# Mutations in an antibody Fv against a Bacteroidota toxin

The binder covered a largely helical face of a toxin from Bacteroidota, where aromatic and aliphatic side chains lay beside a cluster of charged ones. The structures and binding effects described here were computed, and only experiments could confirm them.

Target sequence: MAKIVFTNKAKQDLQQIWNYTYDTWSEKQADKYFEDIIARCNNLEYNFERGKDYSKLIPNLKGVKCNRHIIFYRILAQQVIEIARILHEEMDIENHLIN

Starting Fv: VH: EVQLVQSGAEVKKPGASVKVSCEASGYTYIFYKMNWVRQATGQGPEWMGWMNPFAGRTGYAQKFQGRVTLTGDTSISTAYMELSSLRSEDTAVYYCARKDYVLLIGIPEYVELWGRGTLVTVSS VL: DIVMTQSPSILSASVGDRVTITCRASQTVDDDLAWYQQKPAEAPKLLIYKASNLESGVPSRFSGSGSGTEFTLTISSLQPDDFGIYYCQQLDRPPYNFGQGTKVEIK

Folding the sequences together gives this model.
């Protein structure tokens, strides 16, 4: 069974997503979207190999979509899945992944 | 074991402040909002506000805006409720409660946890 | 603010009775409504969430229904452990007000 871990940047991405959704829409929408993202991350425990290949940008990087965001992750040794970033699909992804 | 442990009872004079603590254990504190609810003797519960330790945000009931401050210390998984300018009608049991969804894999589990309550008595 | 009004305020019943408690919201809260049971000197205990979903560990004799502005809690066959005070709470938008309570007592 794969273990899901979050980088500090991925945690910051989640924080910004919650705050943006709260400021733009509502507490209820922010909570719902946060839950959907976390559920999608946890779903990788069983289907981590089906993600889109982003290795041309960063070695071993994969991505899966959740609503308007892409969850970027890497499969590390010992069945560990590292959530690297959670970025809006309209962002300059290459620039945000490198930084 | 998942639980919320609140600080002990307090006796305060009018005009003072009180700070009630709520220590979370058995779950990942920062992923859940903490709610504060009070209940005066013989009355229904009254929602005061929430604090989201992950987002660093708070929401207050308008009745308490300006008098209540909800904070936390993630290093010790502890939430705090501070109420200032106390009046006799603030005499109540104060509860912390985790009332939101659990961040669990593929299972929507609506697990609600309440502290045992902290009696705050305001008298001259 | 959304005001939650419960009825009746006091309900006298016998073991085995079917009990129905009503909660009315001053504005629609969709299905964001919870029901609680409270025993003396205890914190409220969640029974029903999202208007009709039974919380884990709560006996199946409890059920909830309704949406919008009118909600009911039903206890199909009242048991000795069910005497106490019942509250509804709306969770649609702050302030997340509770009803004033319904005391279910021994007839």
């Amino acid at each position: 069974m794969a273990k899901i871990v979050f980088t500090n940047k991925a945690k910051q991405d989640l924080q910004q997503i919650w705050n943006y959704t709260y400021d733009t829409w509502s507490e209820k929408q922010a909570d719902k979207y946060f839950e959907d993202i976390i559920a999608r991350c946890n779903n990788l425990e069983y289907n981590f190999e089906r993600g889109k290949d982003y290795s041309k940008l960063i070695p071993n990087l994969k991505g899966v979509k959740c609503n308007r965001h892409i969850i970027f992750y890497r499969i590390l040794a010992q069945q560990v899945i590292e959530i690297a970033r959670i970025l809006h699909e309209e962002m300059d992804i290459e620039n945000h992944l490198i930084n | 074991e998942v639980q919320l442990v609140q600080s002990g009872a307090e006796v305060k004079k009018p005009g003072a402040s009180v700070k009630v603590s709520c220590e979370a254990s058995g779950y990942t504190y920062i992923f859940y909002k903490m709610n504060w609810v009070r209940q005066a003797t013989g009355q229904g519960p009254e929602w005061m506000g929430w604090m989201n330790p992950f987002a660093g945000r708070t929401g207050y009931a308008q009745k308490f805006q300006g008098r209540v401050t909800l904070t936390g210390d993630t290093s010790i998984s502890t939430a705090y409720m501070e109420l200032s300018s106390l009046r006799s009608e603030d005499t109540a049991v104060y509860y912390c409660a985790r009332k939101d969804y659990v961040l669990l894999i593929g299972i929507p589990e609506y697990v609600e946890l309440w502290g045992r309550g902290t009696l705050v008595t305001v008298s001259s | 603010d959304i005001v939650m009004t419960q009825s009746p305020s006091i309900l006298s019943a016998s073991v085995g009775d079917r009990v129905t408690i009503t909660c009315r919201a001053s504005q629609t809260v969709d299905d964001d409504l919870a029901w609680y049971q409270q025993k003396p000197a205890e914190a409220p205990k969640l029974l029903i969430y999202k208007a009709s979903n039974l919380e884990s560990g709560v006996p199946s004799r409890f059920s909830g229904s309704g949406s919008g502005t009118e909600f009911t809690l039903t206890i199909s066959s009242l048991q000795p452990d069910d005497f106490g005070i019942y509250y509804c709470q709306q969770l649609d938008r702050p302030p997340y007000n509770f009803g004033q309570g319904t005391k279910v007592e021994i007839k």

Numbering is sequential along each chain. Binder residues are marked VH or VL, and unmarked residues belong to the target.

At the start, CDR-H2 lay across Leu14, Trp18, Tyr22 and Phe34, while CDR-H3 reached Glu35 and Ile38. VH Lys33 formed salt bridges with Glu27 and Asp31, and VL aspartates paired with Lys28. Each design was built from, and compared with, the best design so far, initially the starting Fv.

## 1. VH R57D/L104A

VH Arg57 in CDR-H2 rested against Trp18 and Tyr22, hydrogen-bonded to Asn19 and formed a salt bridge with Asp23. VH Leu104 in CDR-H3 had no steady contact. The predicted effect was strongly negative, and no reliable binding pose emerged. Aspartate would face Asp23 with a like charge and offer little surface to the aromatic rings, although the alanine may also have contributed.

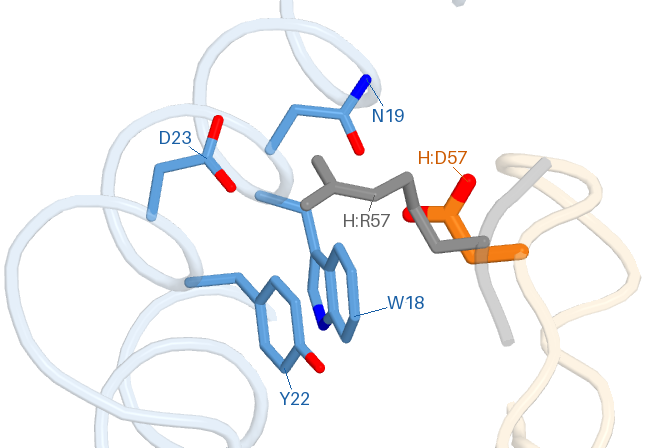
VH R57D beside Trp18, Asn19, Tyr22 and Asp23, with the old side chain gray, the new one orange and target residues blue. Here and below, any dashes link polar atoms that lie close in one sampled model; the description keeps to bonds found in a majority of the models.

## 2. VH T28S/I105L/P108D

VH Ile105 in CDR-H3 grazed Glu45, whereas VH Thr28 in CDR-H1 and VH Pro108 in CDR-H3 had no lasting contacts. The modelled interaction was essentially unchanged. None of the replacements engaged the target steadily, suggesting that little had been at stake.

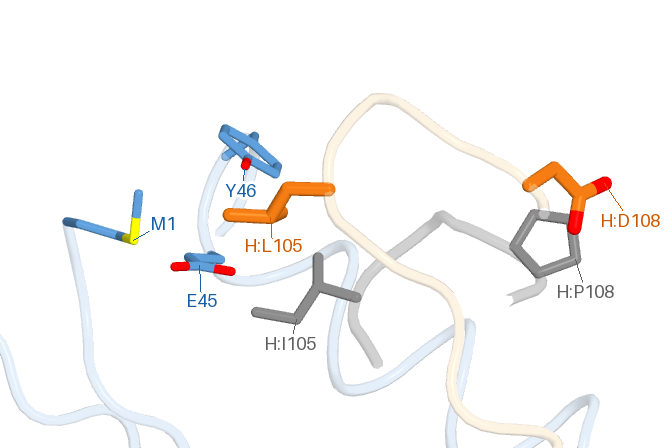
VH I105L/P108D with Met1, Glu45 and Tyr46, the old binder overlaid on the new pose.

## 3. VH W50R/R57Y/L103I

In CDR-H2, VH Trp50 packed against Trp18, Tyr22 and Glu27 and hydrogen-bonded to Glu27, near the VH Arg57–Asp23 salt bridge. VH Leu103 in CDR-H3 lay against Ile38. The modelled interface deteriorated sharply, leaving the pose uncertain. Losing both a broad indole surface and the charge partner of Asp23 was a plausible cause, but the mutations were not tested separately.

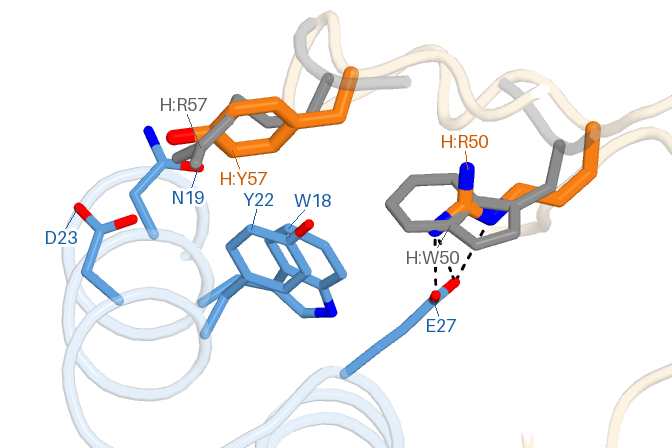
VH W50R/R57Y with Trp18, Asn19, Tyr22, Asp23 and Glu27.

## 4. VH P108H

This mutation replaced only VH Pro108, which had no stable target contact. The predicted effect was neutral. Histidine found no partner either, and the loop apparently tolerated losing the rigid proline.

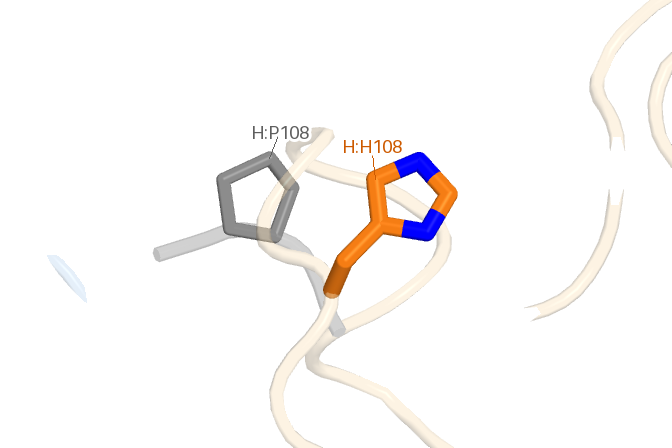
VH P108H, with the old binder overlaid on the new pose and no target residue close enough to draw.

## 5. VH I30Y/I107V/P108H

VH Ile30 in CDR-H1 and VH Ile107 and Pro108 in CDR-H3 all lacked steady contacts. The modelled interaction became stronger, making this the best design so far, and the mutations were carried forward.

VH His108 brushed Ala39, while VH Tyr30 and Val107 made no consistent contact. VH Phe54 exchanged packing against Lys11 for packing against Trp18. Since VH P108H alone had been neutral, the gain probably required at least one of the other mutations, perhaps acting through loop shape.

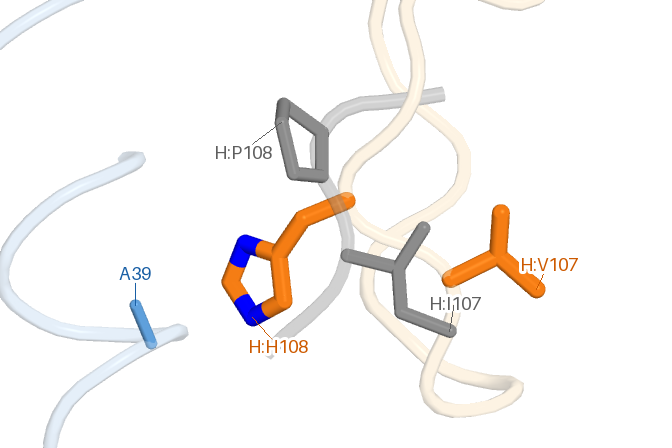
VH I107V/P108H with Ala39.

## 6. VH F31L/F54S/L104V

VH Phe31 in CDR-H1 contacted Phe34. VH Phe54 in CDR-H2 covered Leu14, Gln15, Trp18 and Phe34, with a backbone hydrogen bond to Gln15, and VH Leu104 lightly touched Ile38 and Asn42. The predicted effect was negative, with no dependable pose. Every replacement was smaller, and the polar serine in particular may have left the hydrophobic patch poorly covered.

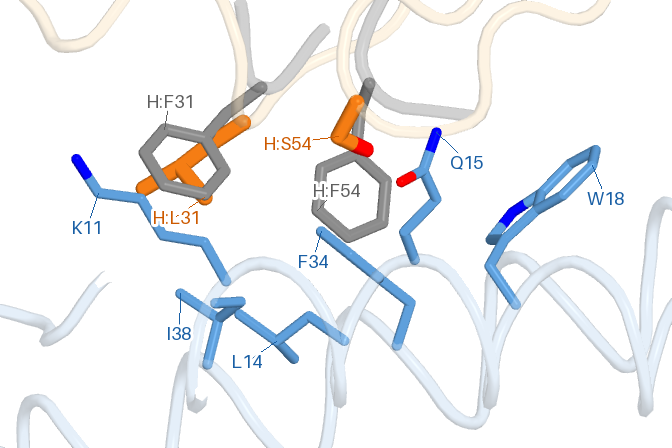
VH F31L/F54S with Lys11, Leu14, Gln15, Trp18, Phe34 and Ile38.

## 7. VL D30L

VL Asp30 in CDR-L1 formed a salt bridge with Lys28. Replacing it left the modelled interaction about as strong as before. Leucine only skimmed Lys28, and an unfavorable approach of VH Asp100 to Glu35 disappeared. That relief, or the remaining VL aspartates around Lys28, may have compensated for the lost bridge.

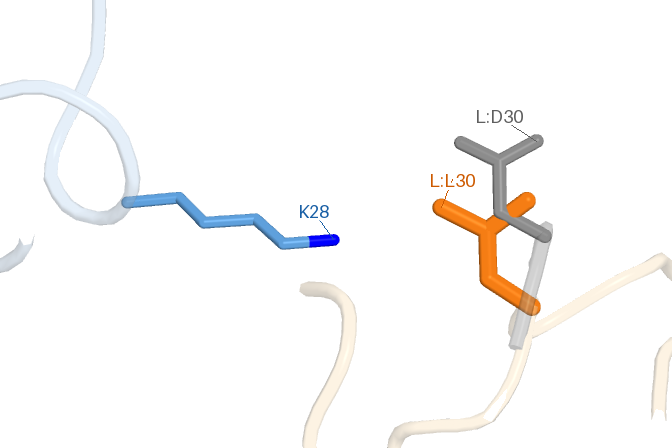
VL D30L beside Lys28.

## 8. VH A55Q

VH Ala55 in CDR-H2 sat against Trp18, its backbone hydrogen-bonded to Asn19. The modelled interaction became much weaker, and the pose could not be established. As the only mutation, glutamine was responsible, probably because its longer, polar side chain did not fit where the loop lay close to the helix.

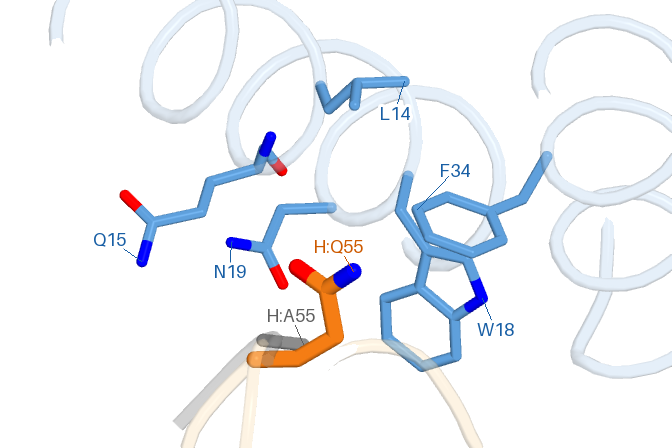
VH A55Q with Leu14, Gln15, Trp18, Asn19 and Phe34.

## 9. VL D92E

VL Asp92 in CDR-L3 was another salt-bridge partner of Lys28. The predicted effect of lengthening it was negligible. Glutamate kept the bridge, and VH Tyr101 gained packing against Glu35. The flexible lysine seemed able to accommodate either acid.

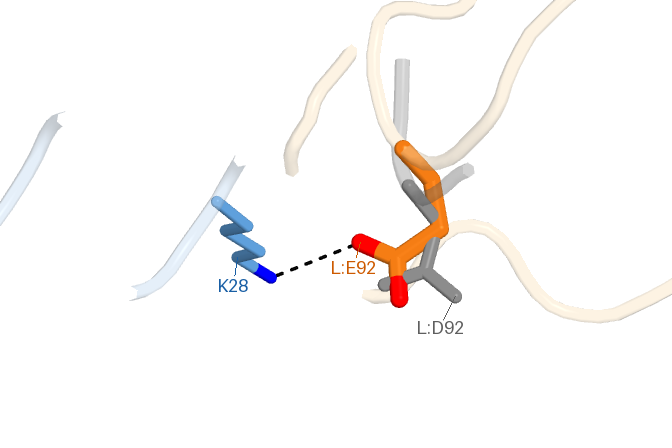
VL D92E beside Lys28.

## 10. VL Y96E

VL Tyr96 in CDR-L3 packed against Glu27 and hydrogen-bonded to it. With glutamate in its place, the modelled interface deteriorated and no trustworthy pose remained. The likely reason was that an aromatic hydrogen-bond donor had given way to a negative charge facing another.

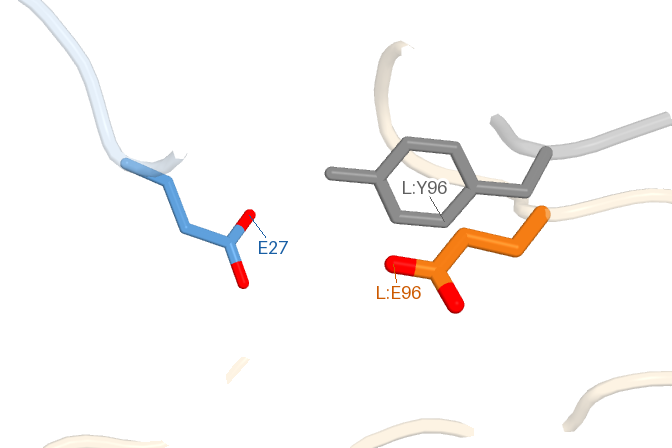
VL Y96E beside Glu27.

## 11. VH A55S/I105P

VH Ala55 contacted Trp18 and, through its backbone, Asn19, while VH Ile105 had no steady partner. The modelled interaction weakened, and the binder's placement was uncertain. Even serine may have been too large or polar beside Trp18, consistent with design 8, but proline could equally have distorted CDR-H3.

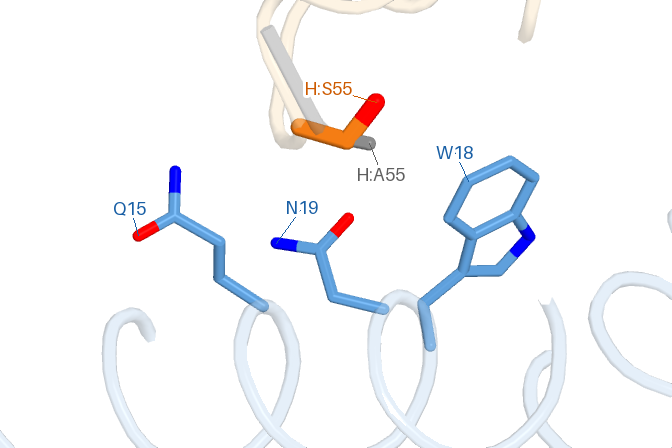
VH A55S with Gln15, Trp18 and Asn19.

## 12. VH F54L, VL L91S

VH Phe54 lay on Leu14, Gln15, Trp18 and Phe34, whereas VL Leu91 in CDR-L3 had no regular target contact. The predicted effect was strongly positive, and both mutations entered the best design so far.

VH Leu54 kept the packing against Leu14, Gln15 and Phe34 and the backbone hydrogen bond to Gln15, but lost Trp18. VL Ser91 made no steady contact. In CDR-H3, VH Ile105 reached Ile4 as VH Leu103 left Ile38. Leucine, unlike the earlier serine, remained hydrophobic and may have let the loops settle more closely than phenylalanine did. An indirect contribution from VL Ser91 could not be excluded.

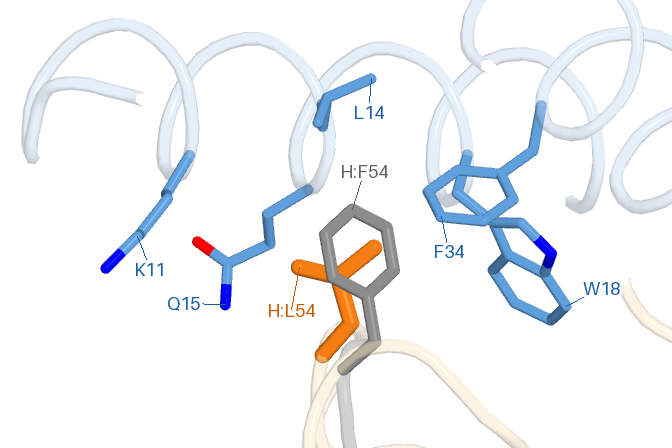
VH F54L with Lys11, Leu14, Gln15, Trp18 and Phe34.

## 13. VH Y30E/F31P

By this stage, VH Tyr30 in CDR-H1 packed against Lys11, and VH Phe31 against Phe6, Leu14 and Phe34. The modelled interface deteriorated. Neither replacement held a contact, even though glutamate might have paired with Lys11, and VH Leu103 lost a backbone hydrogen bond to Asn42. New contacts formed between VH Tyr32 and Phe34, VH Lys33 and Asp31, and VH Lys99 and Glu35, the last a salt bridge. These apparently did not make up for the lost aromatic packing.

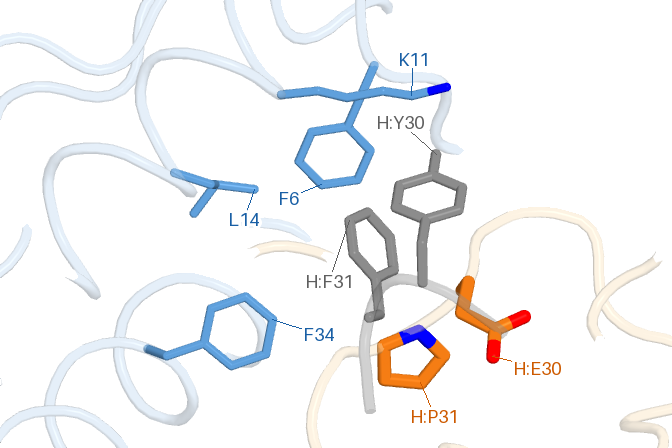
VH Y30E/F31P with Phe6, Lys11, Leu14 and Phe34.

## 14. VH F31W/R57K

VH Phe31 occupied the patch of Phe6, Leu14 and Phe34, and VH Arg57 engaged Trp18, Asn19, Tyr22 and Asp23. The predicted effect was negative. Tryptophan nevertheless retained the packing and added Lys11, while lysine preserved the hydrogen bond and salt bridge, so local contacts did not explain the result. VH Ile105 did lose Ile4, possibly reflecting a less exact overall fit.

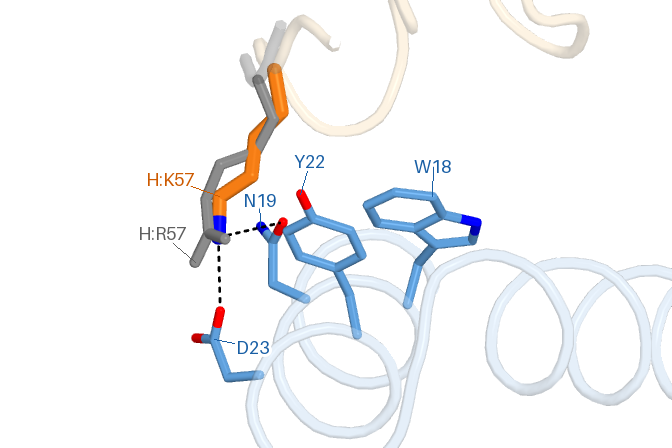
VH R57K with Trp18, Asn19, Tyr22 and Asp23.

## 15. VL E55Q

VL Glu55 in CDR-L2 had no persistent contact with the toxin. The modelled interaction grew stronger, and the mutation was retained in the best design so far.

Glutamine also stayed clear of the target. Elsewhere, VH Tyr32 gained packing against Phe34, and VH Leu103 packed against Glu35 and Ile38 while giving up its backbone hydrogen bond to Asn42. The effect thus appeared indirect. Removing a negative charge may have eased the approach to an acidic surface or altered how CDR-H3 was supported.

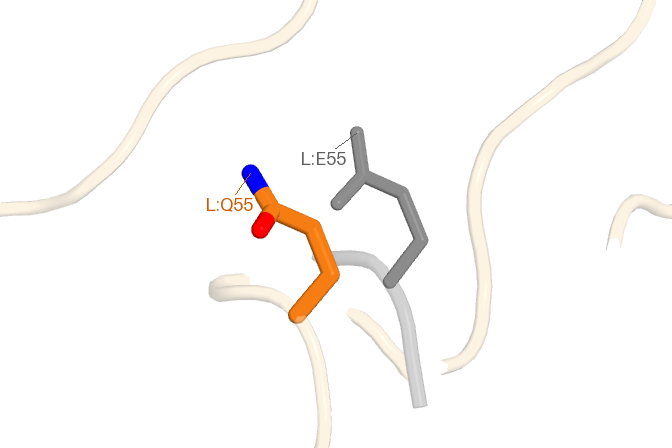
VL E55Q, with no target residue close enough to draw.

## 16. VH A55L/V107S/H108W

VH Ala55 rested on Trp18. In CDR-H3, the VH Val107 backbone now hydrogen-bonded to Asn42, and VH His108 both packed against and hydrogen-bonded to Glu45 and Tyr46. The modelled interaction became far weaker.

The pose shifted, with VH Leu55 spreading over Leu14, Gln15, Trp18 and Phe34, and VH Phe31 losing Lys11, Leu14 and Phe34. VH Ser107 had no steady contact, and VH Trp108 lay against Ala39 instead of the histidine's partners. Added bulk at VH 55 may have displaced the binder, in line with the earlier mutations there, but the lost CDR-H3 hydrogen bonds could also account for the decline.

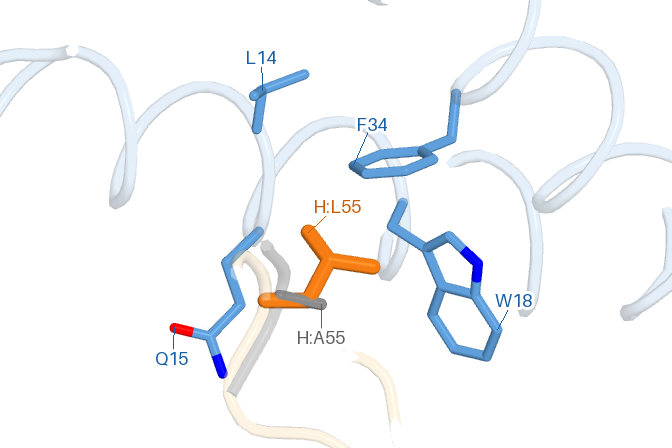
VH A55L with Leu14, Gln15, Trp18 and Phe34, the old binder overlaid on the new pose.

## 17. VH V107Y/Y110F, VL D92E

VH Val107 made its backbone hydrogen bond to Asn42, VH Tyr110 in CDR-H3 packed against and hydrogen-bonded to Glu35, and VL Asp92 paired with Lys28. The modelled interface deteriorated markedly.

Neither new VH residue kept a contact. VH Ile105 also lost Phe6 and Ile38, and VH Tyr32 lost Phe34. VL Glu92 preserved the salt bridge and had been neutral in design 9, which pointed to the VH mutations. Phenylalanine lacked the hydroxyl to bond with Glu35, and a bulky tyrosine at VH 107 may have unseated the loop.

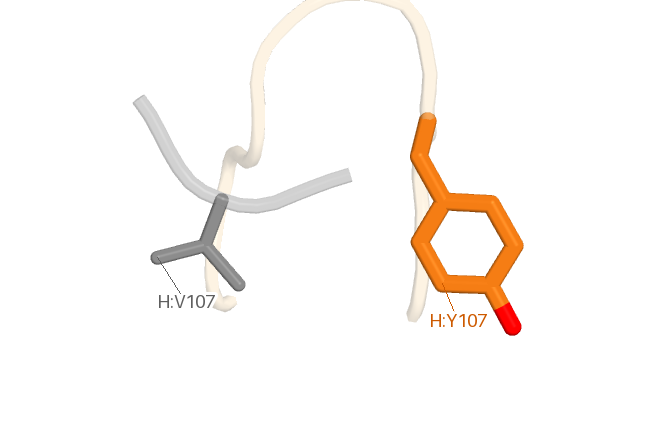
VH V107Y, with the old binder overlaid on the new pose and no target residue close enough to draw.

## The final design and the target's preferences

Design 15 was the best overall, combining VH I30Y/F54L/I107V/P108H with VL E55Q/L91S. Its interface was modelled with confidence, and its predicted interaction was far stronger than that of the starting Fv.

Final Fv: VH: EVQLVQSGAEVKKPGASVKVSCEASGYTYYFYKMNWVRQATGQGPEWMGWMNPLAGRTGYAQKFQGRVTLTGDTSISTAYMELSSLRSEDTAVYYCARKDYVLLIGVHEYVELWGRGTLVTVSS VL: DIVMTQSPSILSASVGDRVTITCRASQTVDDDLAWYQQKPAEAPKLLIYKASNLQSGVPSRFSGSGSGTEFTLTISSLQPDDFGIYYCQQSDRPPYNFGQGTKVEIK

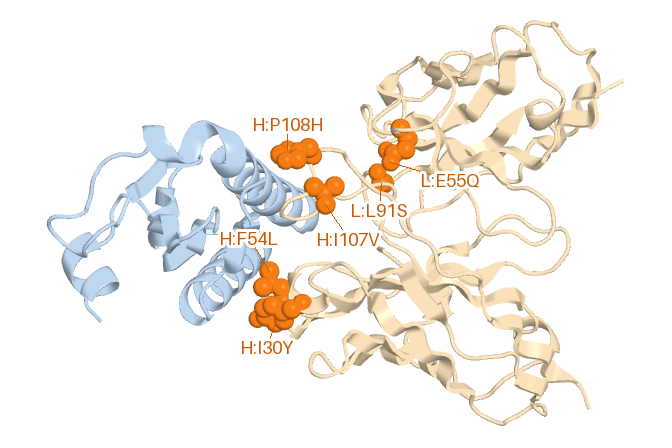
The final complex, with the target pale blue, the binder pale orange and side chains that differ from the start shown as orange spheres.

The predictions favored well-fitted hydrophobic side chains over Phe6, Leu14, Trp18 and Phe34: phenylalanine at VH 31, leucine at VH 54 and a small alanine at VH 55. VH Leu103 and Ile105 extended this packing to Ile38 and Ile4.

Around that patch, the favored arrangement gave acidic residues positive or hydrogen-bonding partners. VH Arg57 met Asp23, VH Lys33 met Glu27 and Asp31, VH Trp50 and VL Tyr96 bonded to Glu27, and VH Tyr110 bonded to Glu35. VH His108 engaged Glu45 and Tyr46, while the backbone at VH 104, 106 and 107 held Asn42. Lys28 was paired with VL acids, although the charge at VL 30 was dispensable and VL 92 accepted either acid.

The predictions argued most directly against glutamine at VH 55 and an acid at VL 96, and in favor of neutral glutamine over glutamate at VL 55. With less certainty, because the mutations came in groups, they disfavored any other enlargement of VH 55, replacing VH Phe31, Trp50 or Arg57, a small polar residue at VH 54, and disturbing the CDR-H3 hydrogen bonds to Glu35, Asn42, Glu45 and Tyr46.